# Reading an antibody interface on cystatin A

The antibody Fv studied here covers a patch of cystatin A, a cysteine protease inhibitor, made up of an acidic helix face, part of the neighbouring sheet, and a loop with a short helical turn.

Target sequence: MMPGGLTEAKPATPEIQEIANEVKPQLEEQTNQSFEEFEAVEYKTQVVAGINYYIKVRVGHNTYIHMKIFKPLPQQRQSLTLTGYQTDKSKEDELTGF

Starting design: VH: QVQLVQSGAEVKKPGSSVKVSCKASGGTISVYAMHWVRQAPGQGLEWMGEIWAAAGYTDYNQRFKGRVTITADESTSTAYMELSSLRSEDTAVYYCARARNDGLTYRIEIWGQGTLVTVSS VL: DIVMTQTPLSLSVTPGQPASISCRSSQSLLHSNGNNLLHWYLQKPGQSPQLLIYEASNRFSGVPDRFSGSGSGTDFTLKISRVEAEDVGVYYCMQDLQSPFTFGQGTKLEIK

Modelled complex:
Amino acid sequence: MMPGGLTEAKPATPEIQEIANEVKPQLEEQTNQSFEEFEAVEYKTQVVAGINYYIKVRVGHNTYIHMKIFKPLPQQRQSLTLTGYQTDKSKEDELTGF
Amino acid sequence: QVQLVQSGAEVKKPGSSVKVSCKASGGTISVYAMHWVRQAPGQGLEWMGEIWAAAGYTDYNQRFKGRVTITADESTSTAYMELSSLRSEDTAVYYCARARNDGLTYRIEIWGQGTLVTVSS
Amino acid sequence: DIVMTQTPLSLSVTPGQPASISCRSSQSLLHSNGNNLLHWYLQKPGQSPQLLIYEASNRFSGVPDRFSGSGSGTDFTLKISRVEAEDVGVYYCMQDLQSPFTFGQGTKLEIK
Repeated sequence: MMPGGLTEAKPATPEIQEIANEVKPQLEEQTNQSFEEFEAVEYKTQVVAGINYYIKVRVGHNTYIHMKIFKPLPQQRQSLTLTGYQTDKSKEDELTGF
Repeated sequence: QVQLVQSGAEVKKPGSSVKVSCKASGGTISVYAMHWVRQAPGQGLEWMGEIWAAAGYTDYNQRFKGRVTITADESTSTAYMELSSLRSEDTAVYYCARARNDGLTYRIEIWGQGTLVTVSS
Repeated sequence: DIVMTQTPLSLSVTPGQPASISCRSSQSLLHSNGNNLLHWYLQKPGQSPQLLIYEASNRFSGVPDRFSGSGSGTDFTLKISRVEAEDVGVYYCMQDLQSPFTFGQGTKLEIK
């Protein structure tokens, strides 16, 4: 049984990159950084009332950030929310539930 | 580009069931909502329901009173609609459609070719 | 259910002339996020519906700029500035504010 209903990691798709791009401004504001590289490489999901996306994003050479993004159910018509992040991650660091 | 390819036309008797498939070719359904809309001959469009399989979310038009079941298989990028207890009034073209679901915007953008289901006694 | 009422139900237009289609909803389609959840679709003869305008006024990708949408709340309009032969078909407005999602009855556009 996966912890908290978290899926196994999957390679990022163009659709996952779009999700990452949508919250990029929130990440930049909260970290006070500007990211020229922002490539989603893998992700996990967790079913809630909506979905939490945990996305590993490459932001530089051997430099990764893990993002937690909440996508609500359609009826809520609410923007994707960056609900957490972990900086200074390596390529080998596994996405976890946070 | 992504295409939604539906199963072929069917002829059914009253009281039976039909299951129509809808495969997303060249894309995925995981991050999208999949809708089913029908159109009786010479009539307008009627929304039947939706599924967002990754979120375990379904929603149905209550006028079908549990006769419709919408499912999906993310691994094959295929959505299904099953309509039970068929009546002659269920003769229609059944469309699947894929909706953008980016939080603020939720709209059907891509439609399948439609599947004619004919219910005759 | 939110009832969507289109007028006219049929429209015959000389090529190059404008066309206007009205859609009225039984309750406001303005969501608290500021968007009107009203969309316009065209179903050409023998084809599936295709998206033209989303959220009242935004043209979908690849849609000619002769198509425009306007309105808010309960009253919405689709305009075609210069009708072309390829514009024939049935136009539907659709709301997705509240389940069940509902369509207008359709407006059939024909060329004179």

All structures are predictions, and every effect on binding is computed from them, not measured. Numbering is sequential along each chain. Binder residues carry VH or VL, and all others belong to the target. Each mutant is built from and compared with the baseline, the best design so far.

## The heavy-chain loops across sheet and helix

What does VH A55T/L104Q do to the starting design?

It gives a predicted loss, so the baseline stays. Originally VH Ala55 rests on Ile51, and VH Leu104 on Gln78 and Ser79. Polar replacements may suit this packing less well, but the mutant's placement is too uncertain to show its contacts.

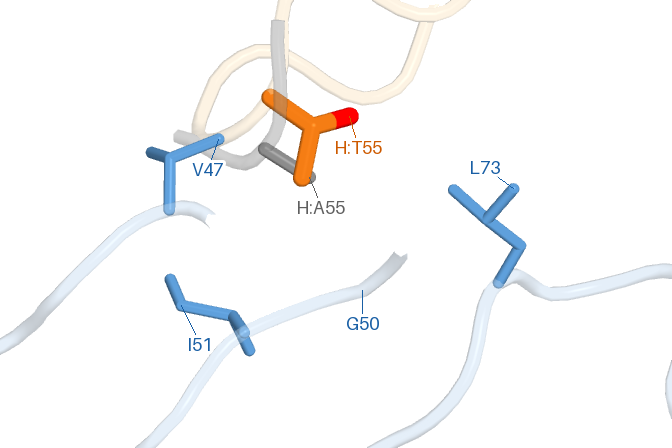
VH A55T near Val47, Gly50, Ile51 and Leu73, with the old side chain gray, the new one orange and target residues blue. Throughout, dashed lines are the polar contacts of just the one model drawn; the text goes by what most predictions agree on, which may be fewer bonds.

How does VH T28S/D102L fare?

The modelled interaction gets much stronger, and this mutant becomes the baseline. VH Asp102 holds a negative charge close to Glu22, whereas leucine lies against Glu18, Ile19, Glu22 and Leu80. VH Ser28 trades threonine's packing against Glu15 for a backbone hydrogen bond to it. Replacing repulsion with nonpolar contact is a plausible cause, although neither substitution is tested alone.

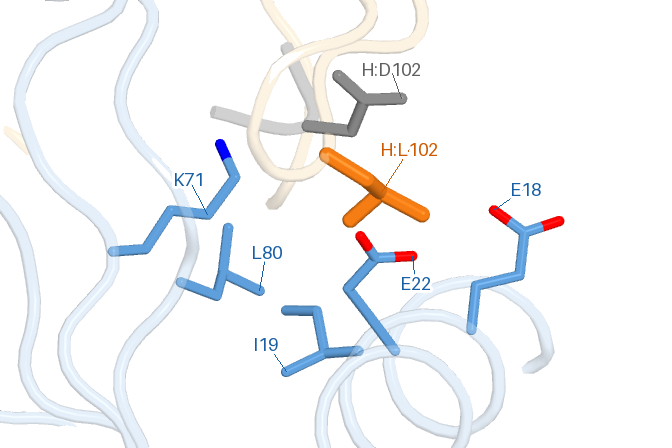
VH D102L among Glu18, Ile19, Glu22, Lys71 and Leu80.

What follows from VH A33P/T105I?

By the model, binding is more likely, and both substitutions are carried forward. Neither old residue has a steady target contact; VH Pro33 still has none, and VH Ile105 only grazes Glu22. The benefit may be indirect: VH Glu74 gains a salt bridge with Lys10, and VH Leu104 a hydrogen bond between its backbone and that of Gln78.

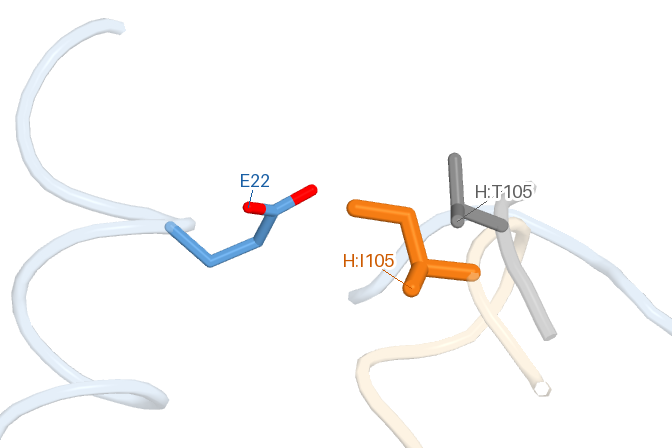
VH T105I beside Glu22.

## The Lys71 to Arg77 stretch and adjoining sheet

What is the effect of VL N33W/D96Q?

A large predicted loss results, and the mutant is dropped. In the baseline, VL Asn33 hydrogen-bonds to the backbone of Arg77, while VL Asp96 gives that arginine a salt bridge and a backbone hydrogen bond. Both replacements merely brush it. Neutral glutamine cannot balance the arginine's charge, which probably contributes.

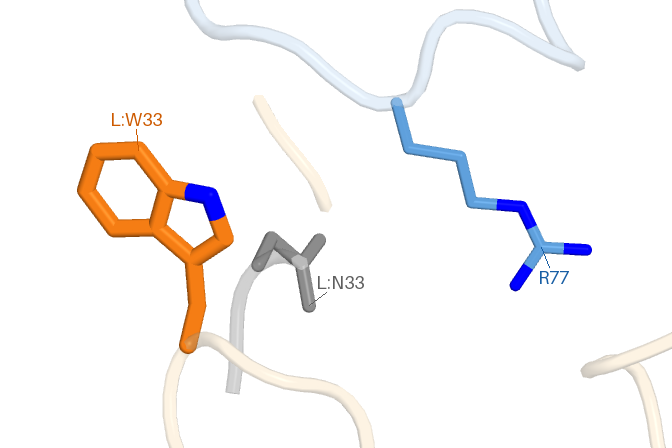
VL N33W next to Arg77.

How does the model respond to VH A54W/Y57N?

It finds binding much less likely, so the baseline stands. VH Ala54 lightly touches Val47 and Ile51, as VH Tyr57 does Gln75. The mutant cannot be placed reliably, so crowding of the sheet by tryptophan is only a possibility.

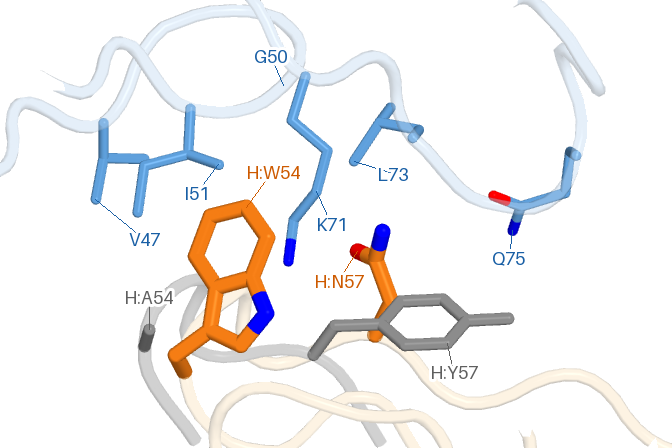
VH A54W/Y57N with Val47, Gly50, Ile51, Lys71, Leu73 and Gln75.

What happens when VH N101W is paired with VL L37W?

The modelled interaction becomes far weaker, and neither is kept. VH Trp101 retains asparagine's Lys71 contacts and adds Pro72, Leu73 and Pro74, while VL Trp37 leans on Arg77 as leucine does. Elsewhere, VH Leu104 loses its backbone bond to Gln78, and VH Val31 leaves Ile16. The two large rings may shift the fit despite the added local contact.

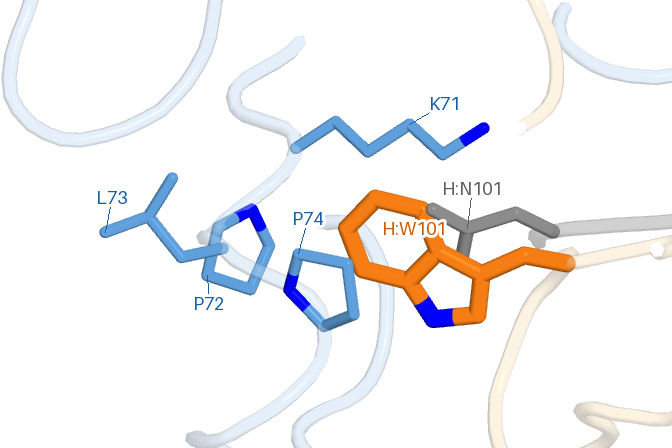
VH N101W alongside Lys71, Pro72, Leu73 and Pro74.

## The acidic helix and the Gln78 loop

Where does VH G27F/R98Y lead?

It brings a large predicted loss and is set aside. VH Arg98 lies against Glu15 and forms a salt bridge with it, whereas uncharged tyrosine scarcely reaches it. VH position 27 makes only glancing contact before and after. VH Ser28 also loses its Thr13 and Glu15 contacts, suggesting a looser hold on the start of the helix.

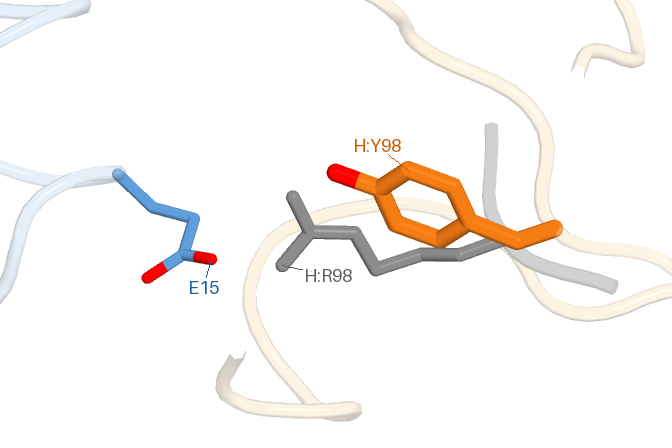
VH R98Y beside Glu15.

What comes of VH A54W/L104Y?

This mutant is much less likely to bind, by the model, and the baseline remains. VH Ala54 sits at the edge of Val47 and Ile51, while VH Leu104 bonds to the Gln78 backbone and covers Gln78 and Ser79. No trustworthy arrangement emerges for the mutant. A second loss with VH Trp54 casts suspicion on it without clearing the tyrosine.

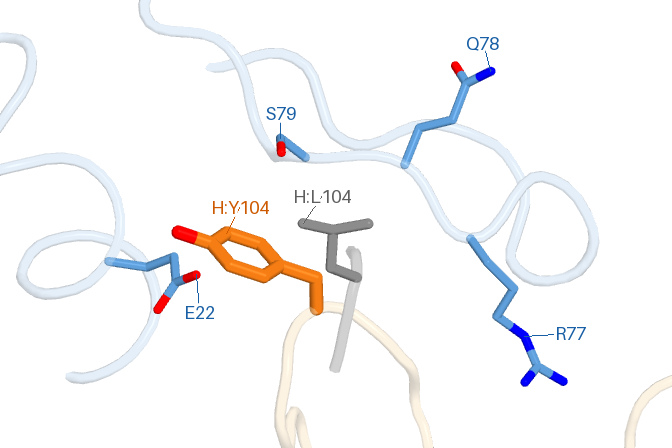
VH L104Y laid onto the baseline's pose, near Glu22, Arg77, Gln78 and Ser79.

How does VH V31I/N101Y compare?

Predicted binding is about unchanged, and the baseline is retained. VH Ile31 keeps valine's contacts with Glu15 and Ile16 and adds Thr13, but gives up Tyr53 and a backbone bond to Lys71. VH Tyr101 keeps Lys71, reaches Leu73 and Pro74, and hydrogen-bonds to the backbones of Pro72 and Leu73. With VH Leu104 also losing its Gln78 bond, gains and losses seem to cancel.

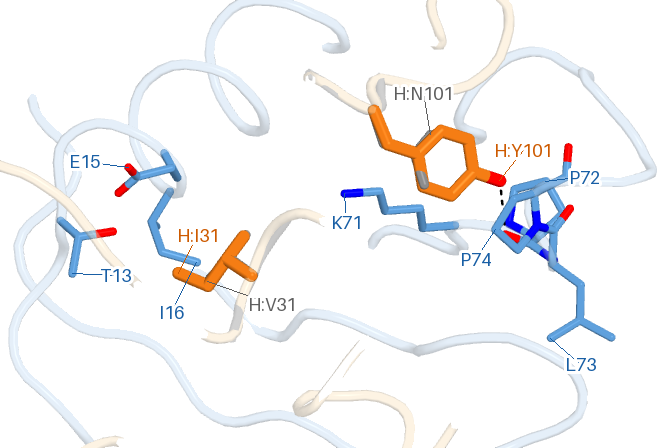
VH V31I/N101Y with Thr13, Glu15, Ile16 and Lys71 through Pro74.

What does VH R100Q/N101E change?

The modelled interaction weakens sharply, so both are discarded. VH Arg100 forms a salt bridge with Glu18, and VH Asn101 a backbone hydrogen bond to Lys71; neither replacement holds a steady contact. Removing a positive charge and adding a negative one probably suits the acidic helix poorly.

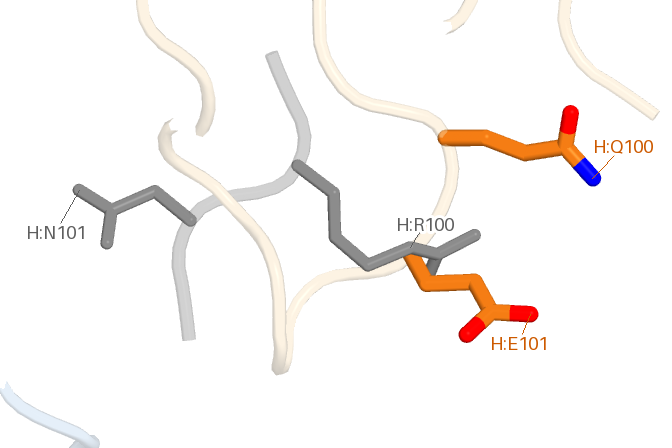
VH R100Q/N101E, with the earlier binder laid onto the mutant's pose.

What is the result of VH L102W/L104E?

It is a predicted loss, and both leucines stay. VH Trp102 touches Asn21 and Glu22 but misses Glu18 and Ile19, which leucine covers. VH Glu104 moves from Gln78 and Ser79 to Arg77, forfeiting the backbone bond. VH Asn101 also parts from Lys71, so the loop appears to sit differently.

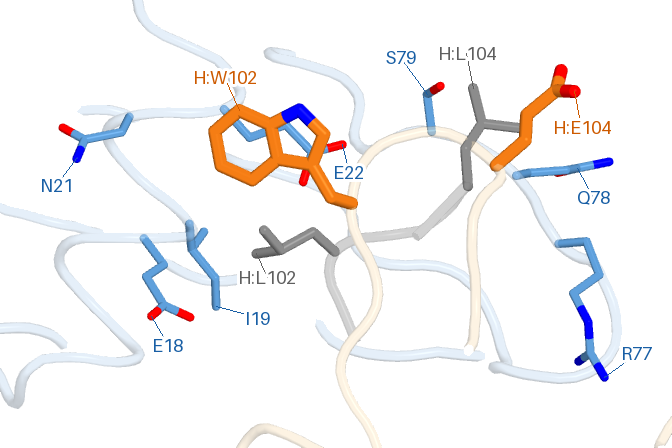
VH L102W/L104E with Glu18, Ile19, Asn21, Glu22 and Arg77 through Ser79.

And what of VH L102F/G103A?

The model makes binding far less likely, leaving the baseline in place. VH Phe102 holds none of leucine's helix contacts steadily. VH Gly103 skims Arg77, Gln78 and Leu80, while alanine skims Glu22, Ser79 and Leu80. The ring may fit poorly, or the loop may need glycine's backbone freedom; this pair cannot separate the two.

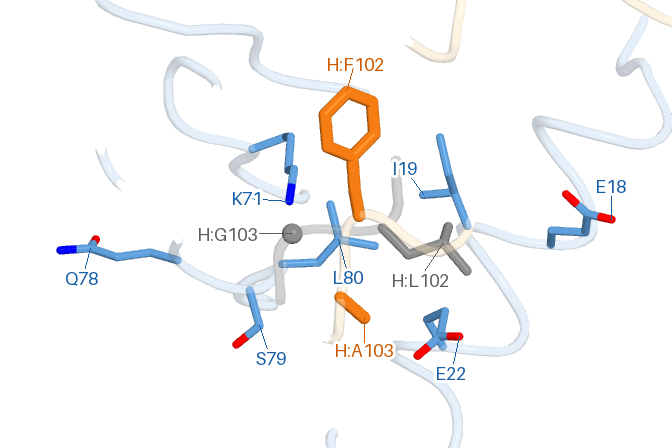
VH L102F/G103A near Glu18, Ile19, Glu22, Lys71 and Gln78 through Leu80.

## The sheet at Ile51 and the loop around Arg77

How does VH A55F/Y106D turn out?

The modelled interaction holds roughly level, and the mutant is not adopted. VH Phe55 extends alanine's Ile51 contact to Gly50, Lys71 and Pro74. VH Asp106 loses tyrosine's contact with Pro74 but stays against Arg77, adding a salt bridge. Meanwhile VH Trp52 comes away from Ile51 and Leu73, which may offset the additions.

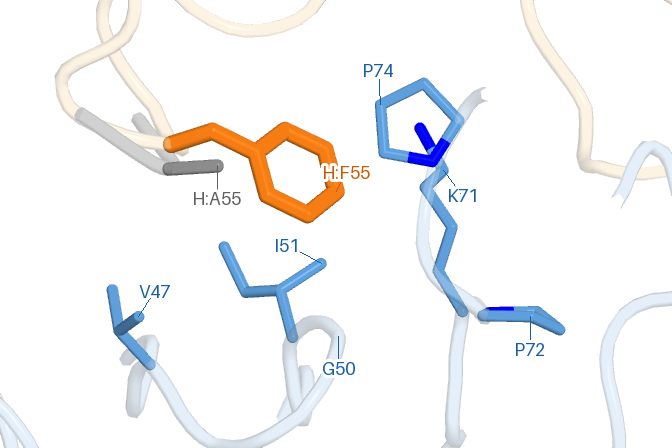
VH A55F among Val47, Gly50, Ile51, Lys71, Pro72 and Pro74.

What does the model make of VH V31I/G103S?

It predicts a large loss, so nothing is carried forward. In the baseline, VH Val31 nestles against Glu15, Ile16 and Tyr53, and VH Gly103 passes close to the Gln78 loop. The mutant's contacts cannot be read with confidence. Since VH V31I is tolerated alongside N101Y, serine is the likelier cause.

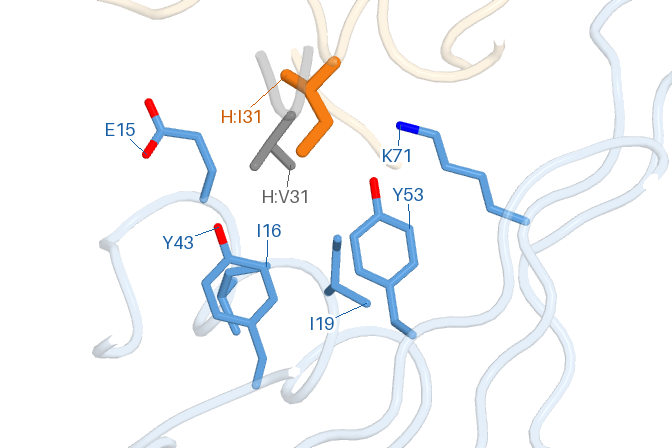
VH V31I near Glu15, Ile16, Ile19, Tyr43, Tyr53 and Lys71.

What happens with VH M34I/A54G?

A predicted gain makes this the new baseline. VH position 34 has no steady target contact with either side chain, and VH Gly54 grazes Val47 and Ile51 just as alanine does. VH Asn101 even loses its packing against Lys71. The contacts do not explain the improvement.

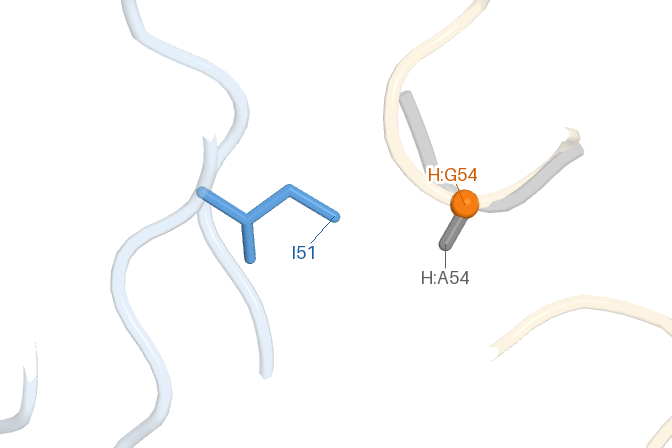
VH A54G beside Ile51.

How does VH G54V/G103L affect the complex?

Binding becomes much less likely in the model, and both glycines stay. VH Gly54 lightly contacts the sheet and VH Gly103 the Gln78 loop, but the mutant finds no dependable position on the target. Branched side chains may crowd these spots or restrict the loops' shapes.

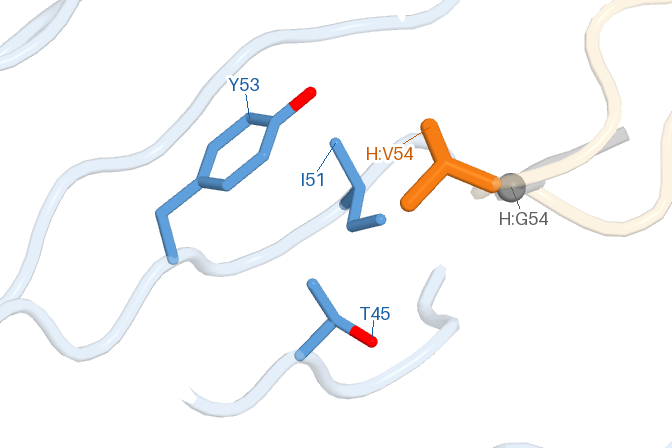
VH G54V near Thr45, Ile51 and Tyr53.

## The whole interface

The best design carries VH T28S/A33P/M34I/A54G/D102L/T105I with VL unchanged. Its interface is confidently predicted, and by the model it is far more likely to bind than the starting design.

Final design: VH: QVQLVQSGAEVKKPGSSVKVSCKASGGSISVYPIHWVRQAPGQGLEWMGEIWAGAGYTDYNQRFKGRVTITADESTSTAYMELSSLRSEDTAVYYCARARNLGLIYRIEIWGQGTLVTVSS VL: DIVMTQTPLSLSVTPGQPASISCRSSQSLLHSNGNNLLHWYLQKPGQSPQLLIYEASNRFSGVPDRFSGSGSGTDFTLKISRVEAEDVGVYYCMQDLQSPFTFGQGTKLEIK

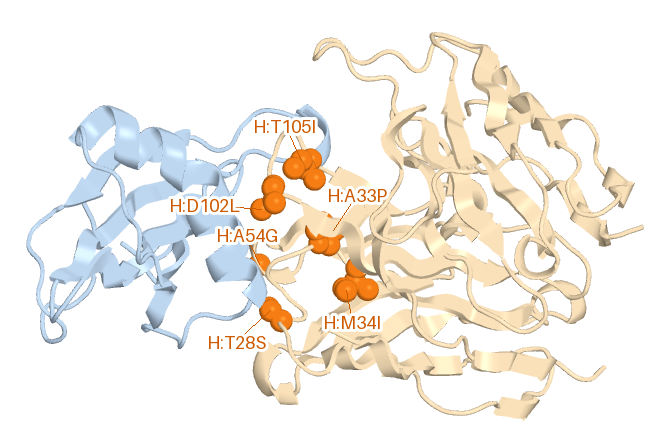
The final complex, with the target pale blue, the binder pale orange and side chains that differ from the start as orange spheres.

Along the helix, the predictions favor positive charges at VH Arg98 and VH Arg100, facing Glu15 and Glu18, and a medium-sized aliphatic side chain, VH Leu102, over Ile19 and Glu22. VH Ser28, VH Val31 and VH Tyr32 add packing and hydrogen bonds, while VH Glu74 pairs with nearby Lys10.

Across the sheet and loop, they favor aromatic VH Trp52 against Ile51, Lys71 and Pro74, with backbone bonds from VH Asn101 to Lys71 and from VH Leu104 to Gln78. Arg77 is held by acidic VL Asp96 and polar VL Asn33, and flanked by VL His31, VL Leu37 and VH Tyr106.

Because substitutions come in pairs, preferences at single positions remain inferences. With that caution, the predictions favor glycine at VH 54 and VH 103, and argue against removing the salt bridges, placing acids at VH 101 or VH 102, or exchanging the leucines at VH 102 and VH 104 for aromatic or polar residues.